Biochemist: How does this 81-residue minibinder sit on its target, a bacterial histidinol-phosphate aminotransferase?

Target: MDLNQWIRPGILAQKAYEVESTACRIKLDANENPFPLPGALREEFLQRVREILLNRYPQAGSMEVCRRFADFFGVGADMVMIGNGSDELIQILCTATGGPNTCVLLPVPTFAMYRIASQNLGHGVVEIPLDERFDLDLNPMLAAIVERRPALVFLSYPNNPTGRCFDADRIEAILDASPGIVVVDEAYFHFSGKTFLPLLSRYANLVVLRTLSKAGFAAMRIGFLIASPSLVHELNKVRSPYNVNAFSQAAASFCLDHEKELQSQVREILRLRADLERELGHLEGIRPYPTDANFIFFRCVFGADRIYRGLLRRGVLVKAFSGPKGIRDCMRVTVGNAQENREFIEAIKGVLAEVRSVI

Starting binder: MSPEIARQLEDIRAAYAGVMRRLAEPGPSPRLRAIAVEIQLDLYEHMKEARRREREGDDSPETLERLRAIYRDIVRVAALA

Computed backbone of the complex, before any changes:
Amino acid sequence: MDLNQWIRPGILAQKAYEVESTACRIKLDANENPFPLPGALREEFLQRVREILLNRYPQAGSMEVCRRFADFFGVGADMVMIGNGSDELIQILCTATGGPNTCVLLPVPTFAMYRIASQNLGHGVVEIPLDERFDLDLNPMLAAIVERRPALVFLSYPNNPTGRCFDADRIEAILDASPGIVVVDEAYFHFSGKTFLPLLSRYANLVVLRTLSKAGFAAMRIGFLIASPSLVHELNKVRSPYNVNAFSQAAASFCLDHEKELQSQVREILRLRADLERELGHLEGIRPYPTDANFIFFRCVFGADRIYRGLLRRGVLVKAFSGPKGIRDCMRVTVGNAQENREFIEAIKGVLAEVRSVI
Amino acid sequence: MSPEIARQLEDIRAAYAGVMRRLAEPGPSPRLRAIAVEIQLDLYEHMKEARRREREGDDSPETLERLRAIYRDIVRVAALA
Repeated sequence: MDLNQWIRPGILAQKAYEVESTACRIKLDANENPFPLPGALREEFLQRVREILLNRYPQAGSMEVCRRFADFFGVGADMVMIGNGSDELIQILCTATGGPNTCVLLPVPTFAMYRIASQNLGHGVVEIPLDERFDLDLNPMLAAIVERRPALVFLSYPNNPTGRCFDADRIEAILDASPGIVVVDEAYFHFSGKTFLPLLSRYANLVVLRTLSKAGFAAMRIGFLIASPSLVHELNKVRSPYNVNAFSQAAASFCLDHEKELQSQVREILRLRADLERELGHLEGIRPYPTDANFIFFRCVFGADRIYRGLLRRGVLVKAFSGPKGIRDCMRVTVGNAQENREFIEAIKGVLAEVRSVI
Repeated sequence: MSPEIARQLEDIRAAYAGVMRRLAEPGPSPRLRAIAVEIQLDLYEHMKEARRREREGDDSPETLERLRAIYRDIVRVAALA
């Protein structure tokens, strides 16, 4: 069987995105919210689910959800589009802008799906290393924009895996210089409190992405694209009419109805983040980076592989980075609940003690 | 914010955005593209200062004079580009 006749060479050459499937007692690798819905709220959600008619299509384009979230974002209803997580919205952006000679510009390291979606949809990918502090390196970014004229620039804000928001003035310089769309992915907005939404009125080429995945609804695959009405109109041509199922639409509405509970959980996560940052900062051989997200990126002076394996043996799963050379000695830990964070700190202390005894 | 400072900031934004986009147009050579990027970086520093004064709510007469100087520099660069 010669798959070259049926499958594009670019797809045949790629590796599928691998999701960590290792079973582990303490799971801190996927930046999930550590707090389940309280029992009373869980029961309320289940009652709403009972009312869903399984034999009927959901509302096309999730129009009521989009209207409600537009009000929440402080934008017009025609400025919002829903997706099966922001991952679908990234694919829609790549699809709508793709062509045989188009490219996407990425500062690296960043969220792996930007590269994957861009390559899958036929874009060339231009990667520019972040500076020494993991901020945008404006000179080479502008040089790439002038030379390559990318159809898309993806900017994670705060950036995954590095944790900090890029300098907003540098993002605006990129917005001003870019002939294409600049996507500011605000997946971690709840934890940073920093947003480009007000700048939608100033930049016609700005797209903002949001998600409920880090707010405790990761299982429901809910994301939002916010942009000018004319841009949303064109992007909606790419979107399938019933792309978000009725259960996810109900969950999105439920999330808004219980915004106070979400805010309470976010405040607790931020308190726990401060504690975890402090604990990591005291560990010899660990260099944590500043964070605006619900995770902490850190460098392992004695090598990340030993630390990663040692944590796994102790039942703790975090994210390690084997691909990019600049971060192979780095790891990312999700901010968990108090127990999970305590167990992680005790586990990493134990691993570090083992490493020091061999050295 | 004084009306004079607010108007000056809007004039700066408009001139800056226009020049930054024009400098990003394809140049005929790598040398001309490198020069355009150098100019973009210089203008970015001006715009960064203007945004800082706006964020800090600086209404001093010194701020108005500095913003006027920034605007003149951007317009001068625009005329040469």

Structural biologist: Its first two helices lie against a mostly helical surface. Binder Val37, Leu41 and Tyr44 cover a hydrophobic patch comprising target Leu138, Leu142, Ala143 and Val146. Binder Arg51 and Arg55 form salt bridges along an acidic stretch, target Asp169, Glu172 and Asp176. All structures and effects here come from computation, not experiment.

Biochemist: What happens in the opening round, p.Gln40Met + p.Met47Arg + p.Lys48Arg?

Structural biologist: The predicted effect is strongly positive, making this the parent, the design to beat. All three sit in helix 2. Binder Met40 rests on target Leu142, which glutamine only grazed. Binder Arg48 pairs with target Asp167, despite nearby target Arg170, and binder Arg47 just reaches target Glu172. Hydrophobic packing and complementary charge plausibly both help, but their shares are unknown.

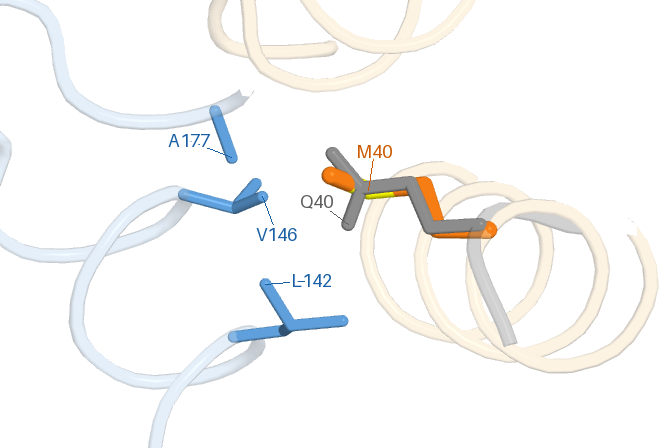
Binder p.Gln40Met beside target Leu142, Val146 and Ala177, with the old side chain gray, the new orange and target residues blue. In every panel, a dashed line is a polar contact in that particular model; the text goes by what most predictions agree on, which may be fewer bonds.

Biochemist: And p.Pro26Ile + p.Leu41Ile + p.Arg55Lys?

Structural biologist: The predicted effect is negative, so the parent stays. Binder loop residue 26 leaves target Arg149, Ile41 loses leucine's contact with target Leu142, and Lys55 drops the salt bridge to target Asp169. Even conservative replacements alter shape and reach, which may outweigh the contacts gained elsewhere.

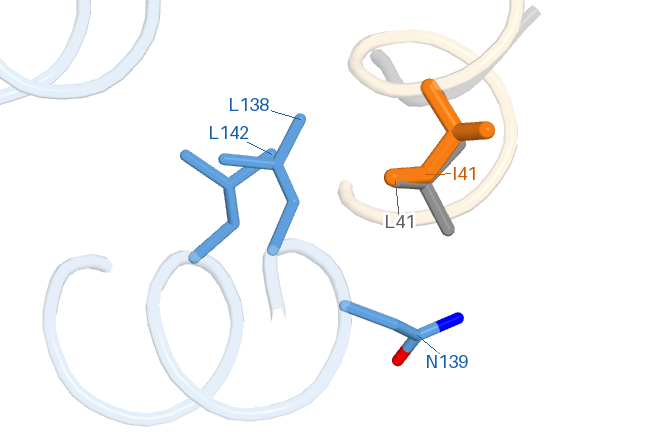
Binder p.Leu41Ile with target Leu138, Asn139 and Leu142.

Biochemist: What about p.Arg13Asp + p.Ala17Arg + p.Arg21Tyr in helix 1?

Structural biologist: These have a strongly negative predicted effect and are dropped. Binder Asp13 turns a like-charge encounter with target Arg202 into a salt bridge, but binder Arg17 puts positive charge right back there. Binder Tyr21 finds no lasting partner, and Arg55 lets go of target Asp169. The repulsion may simply have moved.

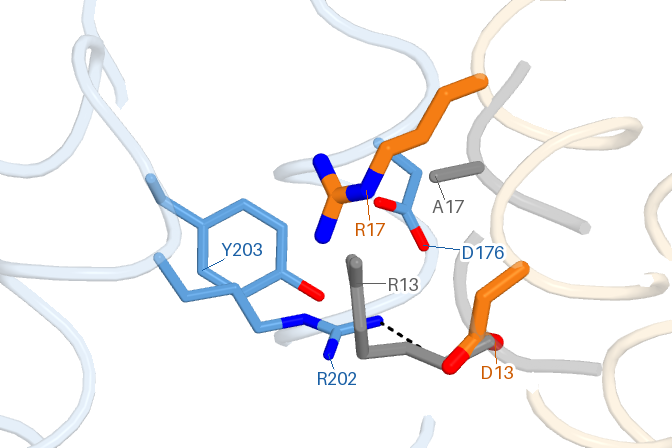
Binder p.Arg13Asp + p.Ala17Arg with target Asp176, Arg202 and Tyr203.

Biochemist: How does p.Ala6Arg + p.Glu38Gln fare?

Structural biologist: The predicted effect is neutral, and the parent stands. Neither binder position, in helices 1 and 2, engages the target before or after.

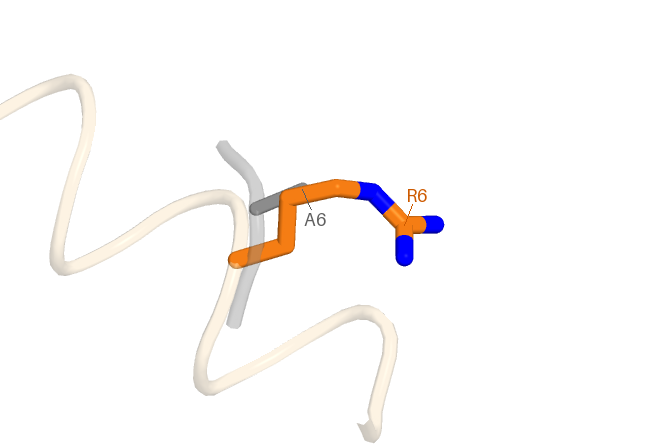
Binder p.Ala6Arg, with no target residue close enough to draw.

Biochemist: And p.Ala24Glu + p.Pro28Asp?

Structural biologist: This pair's predicted effect is positive, giving a new parent. Binder Ala24, in helix 1, touched target Ala177 and made a backbone hydrogen bond to target Arg149; glutamate instead forms a salt bridge with that arginine. The binder shifts, bringing its Arg13 to target Asp176 and its Tyr16 onto target Val146. Binder loop residue 28 stays out of contact, so Glu24 is the likelier contributor, though it isn't isolated.

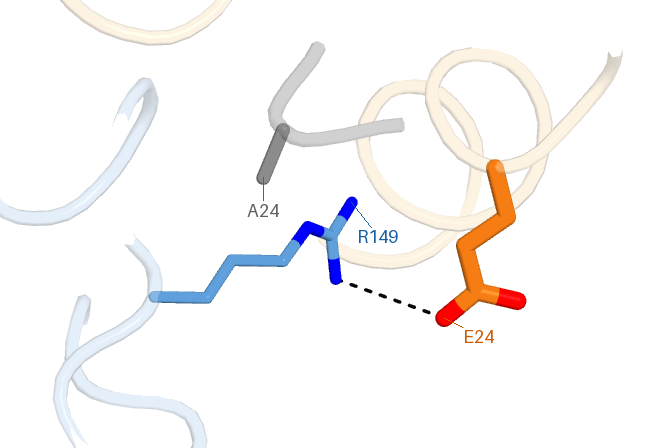
Binder p.Ala24Glu with target Arg149, the old binder laid onto the new pose.

Biochemist: What does p.Arg13Asn + p.Arg47Leu do?

Structural biologist: The predicted effect is sharply negative, and both are discarded. In the parent, both binder arginines pair with target Asp176, and Arg47 also with target Glu172. Neutral side chains cannot form those salt bridges, which may be why the variant cannot be placed reliably.

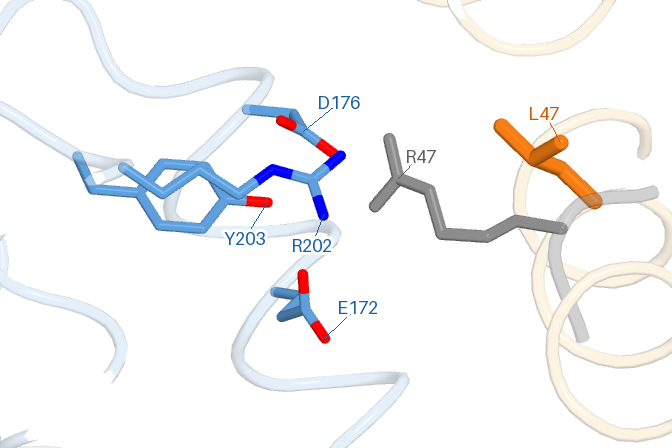
Binder p.Arg47Leu laid onto the earlier pose, with target Glu172, Asp176, Arg202 and Tyr203.

Biochemist: And p.Arg13His + p.Arg48Asn?

Structural biologist: We keep the parent, as the predicted effect is strongly negative. Binder His13 touches target Asp176 without a salt bridge. Binder Asn48 rests against target Asp169, where this parent's arginine lay near the like charge of target Arg170. Binder Tyr16 and Met20 leave target Val146, and binder Tyr44 loses its hydrogen bond to target Asp167. The harm seems spread across the interface.

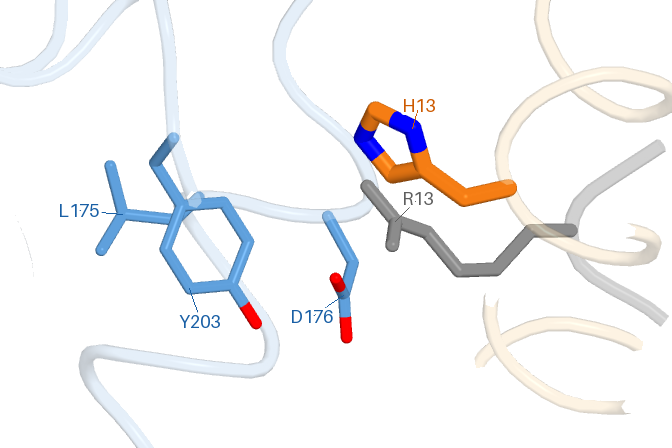
Binder p.Arg13His with target Leu175, Asp176 and Tyr203.

Biochemist: What comes of p.Asp42Tyr + p.Thr63Ser?

Structural biologist: A positive predicted effect, so both join the parent. These binder positions, in helices 2 and 3, have no steady target partner either way, and the contacts don't explain the gain.

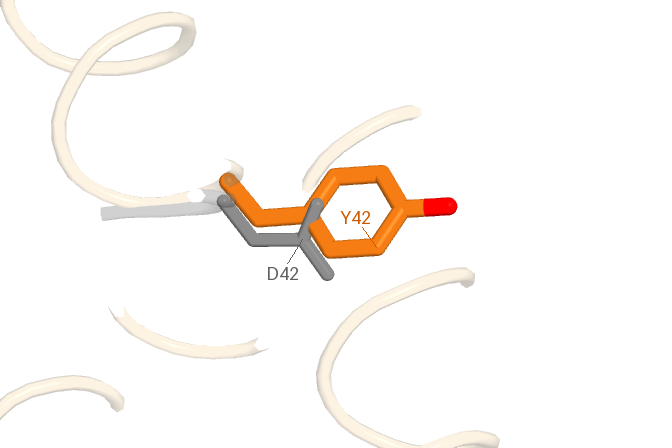
Binder p.Asp42Tyr, with no target residue within drawing range.

Biochemist: And p.Leu9Met + p.Ala69Arg + p.Leu80Gln?

Structural biologist: The predicted effect is negligible, and none is kept. These binder positions in helices 1 and 3 remain off the interface. Binder Arg47 loses its salt bridge to target Glu172 at no evident cost.

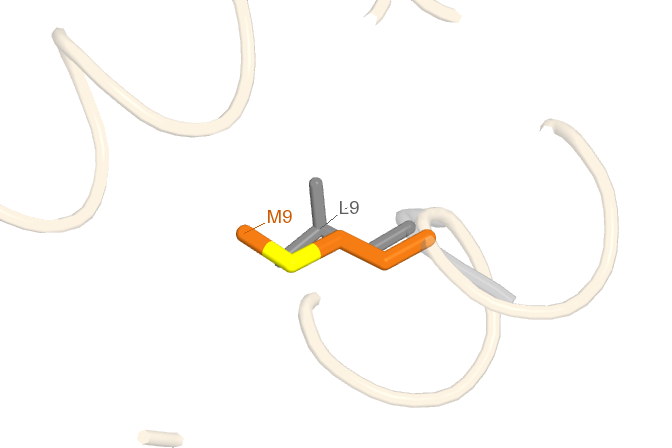
Binder p.Leu9Met, with no target residue near enough to show.

Biochemist: How about p.Ala15Gly + p.His46Tyr?

Structural biologist: The parent remains, since the predicted effect is neutral. Glycine generally destabilizes helices, but no penalty shows, and neither binder position engages the target.

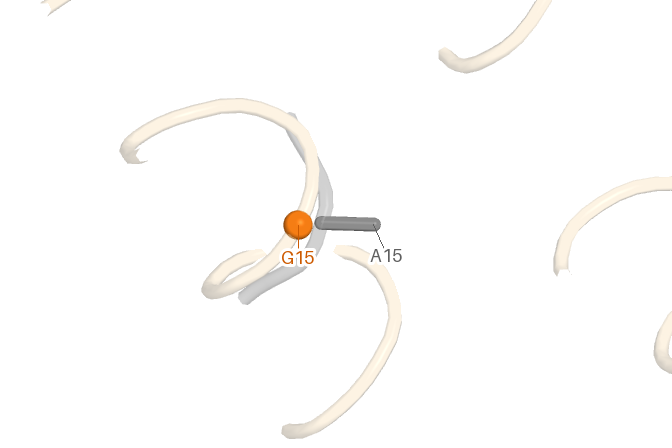
Binder p.Ala15Gly, with no target residue close enough to draw.

Biochemist: And p.Pro26Glu + p.Glu45Arg?

Structural biologist: There is no appreciable predicted effect, so neither carries forward. Binder loop residue 26 has been clear of the target since the shift, and position 45 in helix 2 is too, leaving the new charges without target partners.

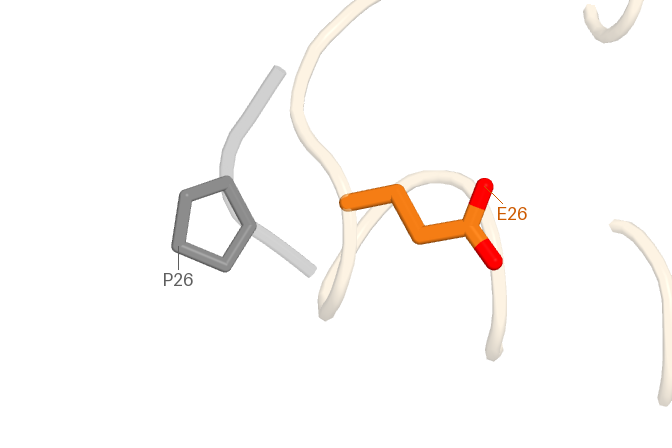
Binder p.Pro26Glu, with no target residue within drawing range.

Biochemist: What happens with p.Arg13Tyr + p.Arg47Glu?

Structural biologist: The predicted effect is heavily negative, and the parent holds. Again both binder arginines facing target Asp176 are gone, and no reliable placement emerges. Binder Glu47 would also face target Glu172 and Asp176, presumably turning attraction into repulsion.

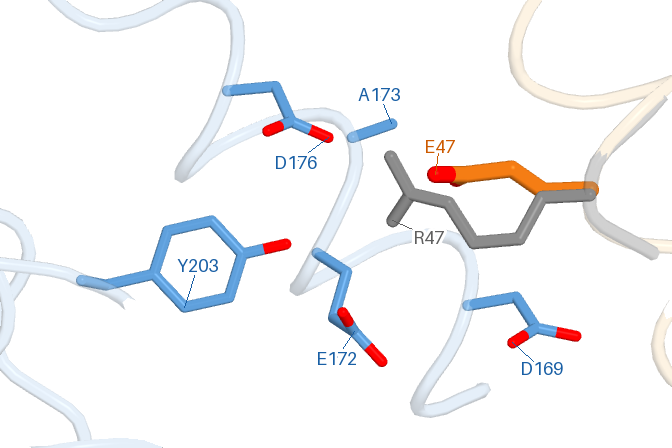
Binder p.Arg47Glu laid onto the earlier pose, with target Asp169, Glu172, Ala173, Asp176 and Tyr203.

Biochemist: And p.Leu23Ile + p.Glu24Phe + p.Arg51Lys?

Structural biologist: A large negative predicted effect rules these out. Binder Ile23 loses leucine's faint contacts. Binder Phe24 lies against target Arg149 and Pro179 and makes a backbone hydrogen bond, but cannot form the salt bridge. The binder shifts, its Tyr16 leaving target Val146 and losing a hydrogen bond to the backbone of target Ala177. Binder Lys51 still pairs with target Asp169 and Glu172, so I suspect position 24 most.

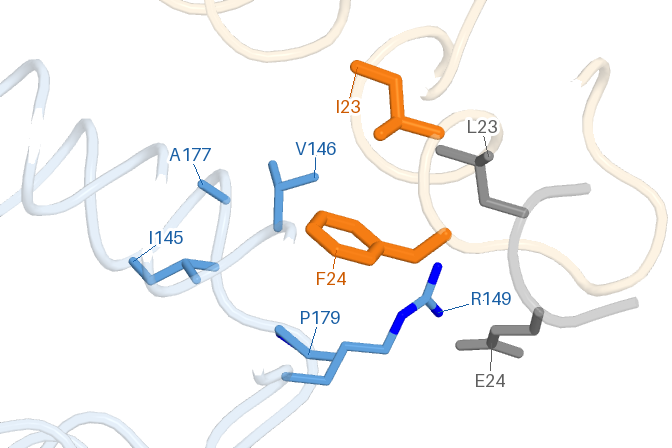
Binder p.Glu24Phe + p.Leu23Ile with target Ile145, Val146, Arg149, Ala177 and Pro179, the old binder laid onto the new pose.

Biochemist: What about p.Arg13Gln + p.Met40Leu?

Structural biologist: The predicted effect is about neutral, leaving the parent in place. Binder Leu40 preserves methionine's packing against target Leu142 and Ala177. Binder Gln13 gives up the salt bridge to target Asp176, but also removes a like charge near target Arg202. Arg13 therefore looks dispensable here, which points toward binder positions 47 and 48 in the earlier paired losses.

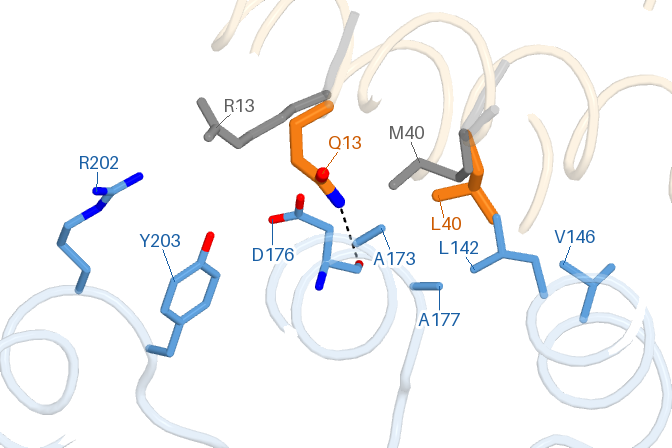
Binder p.Met40Leu + p.Arg13Gln with target Leu142, Val146, Ala173, Asp176, Ala177, Arg202 and Tyr203.

Biochemist: And p.Glu24Ala + p.Arg47Met?

Structural biologist: Its predicted effect is negative, so it isn't adopted. Both restore starting residues. Binder Ala24 trades the salt bridge to target Arg149 for its old backbone hydrogen bond, and binder Met47 no longer engages target Glu172 or Asp176. The binder shifts, its Tyr16 moving from target Val146 and Ala177 back to Asp176. Either lost charge could contribute.

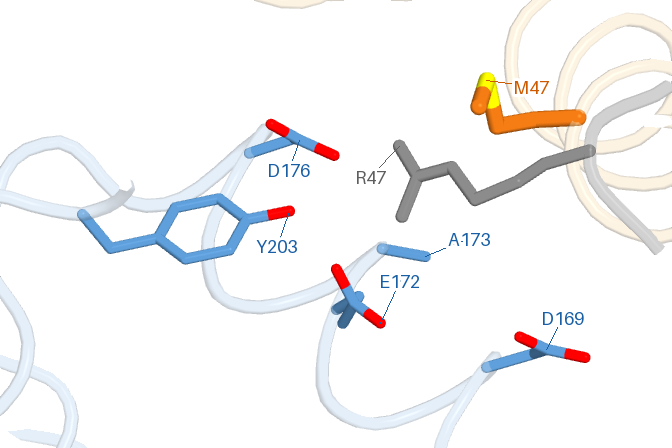
Binder p.Arg47Met with target Asp169, Glu172, Ala173, Asp176 and Tyr203.

Biochemist: How does p.Glu24Ala + p.Arg48Lys compare with the parent?

Structural biologist: The predicted effect is strongly negative, and the parent is retained. Binder Ala24 again accompanies a shift and the lost salt bridge to target Arg149. Binder Lys48 only brushes target Asp169, whereas arginine paired with target Asp167. Since this falls further than the previous round, arginine's reach and broad charged tip may matter at 48, beyond charge alone.

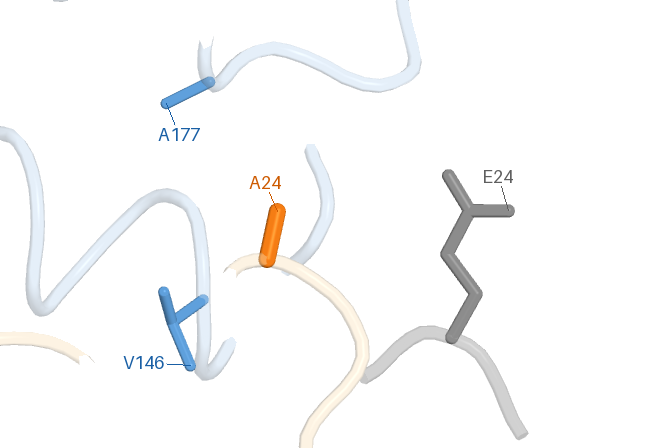
Binder p.Glu24Ala with target Val146 and Ala177, the old binder laid onto the new pose.

Biochemist: Which design comes out best overall?

Structural biologist: The one carrying p.Ala24Glu + p.Pro28Asp + p.Gln40Met + p.Asp42Tyr + p.Met47Arg + p.Lys48Arg + p.Thr63Ser. It is predicted to be far better than the start, with a confidently modelled interface.

Its sequence: MSPEIARQLEDIRAAYAGVMRRLEEPGDSPRLRAIAVEIMLYLYEHRREARRREREGDDSPESLERLRAIYRDIVRVAALA

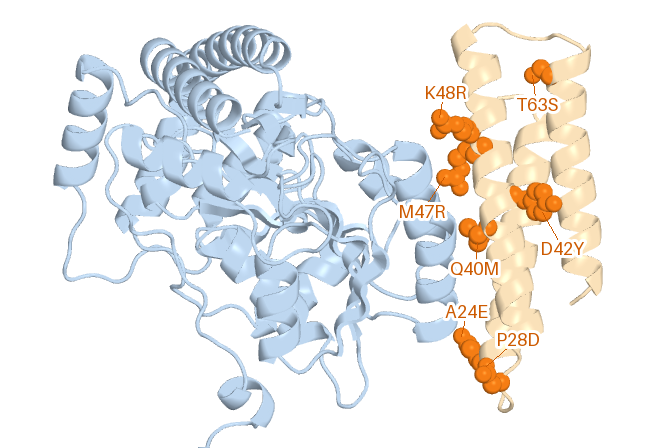
The whole final complex, target pale blue and binder pale orange, with side chains that differ from the start as orange spheres.

Biochemist: So what does this target want from a binder?

Structural biologist: The predictions favor a hydrophobic center flanked by matched charges. Binder Val37, Leu41 and methionine or leucine at 40 cover the patch around target Leu142. Binder Tyr16 and Tyr44 combine packing with hydrogen bonds, to the backbone of target Ala177 and to target Asp167 and Arg170, respectively. On one flank, binder Arg47, Arg48 and Arg51 meet target Asp167, Asp169, Glu172 and Asp176; on the other, binder Glu24 meets target Arg149.

Since replacements came in groups, individual roles remain inferences. Still, the predictions argue against losing the negative charge at binder 24, putting neutral or acidic residues at 47, or shortening Arg48. Binder 13 appears to tolerate glutamine, while adding positive charge near target Arg202 looks risky. Replacements away from the interface mostly make little predicted difference.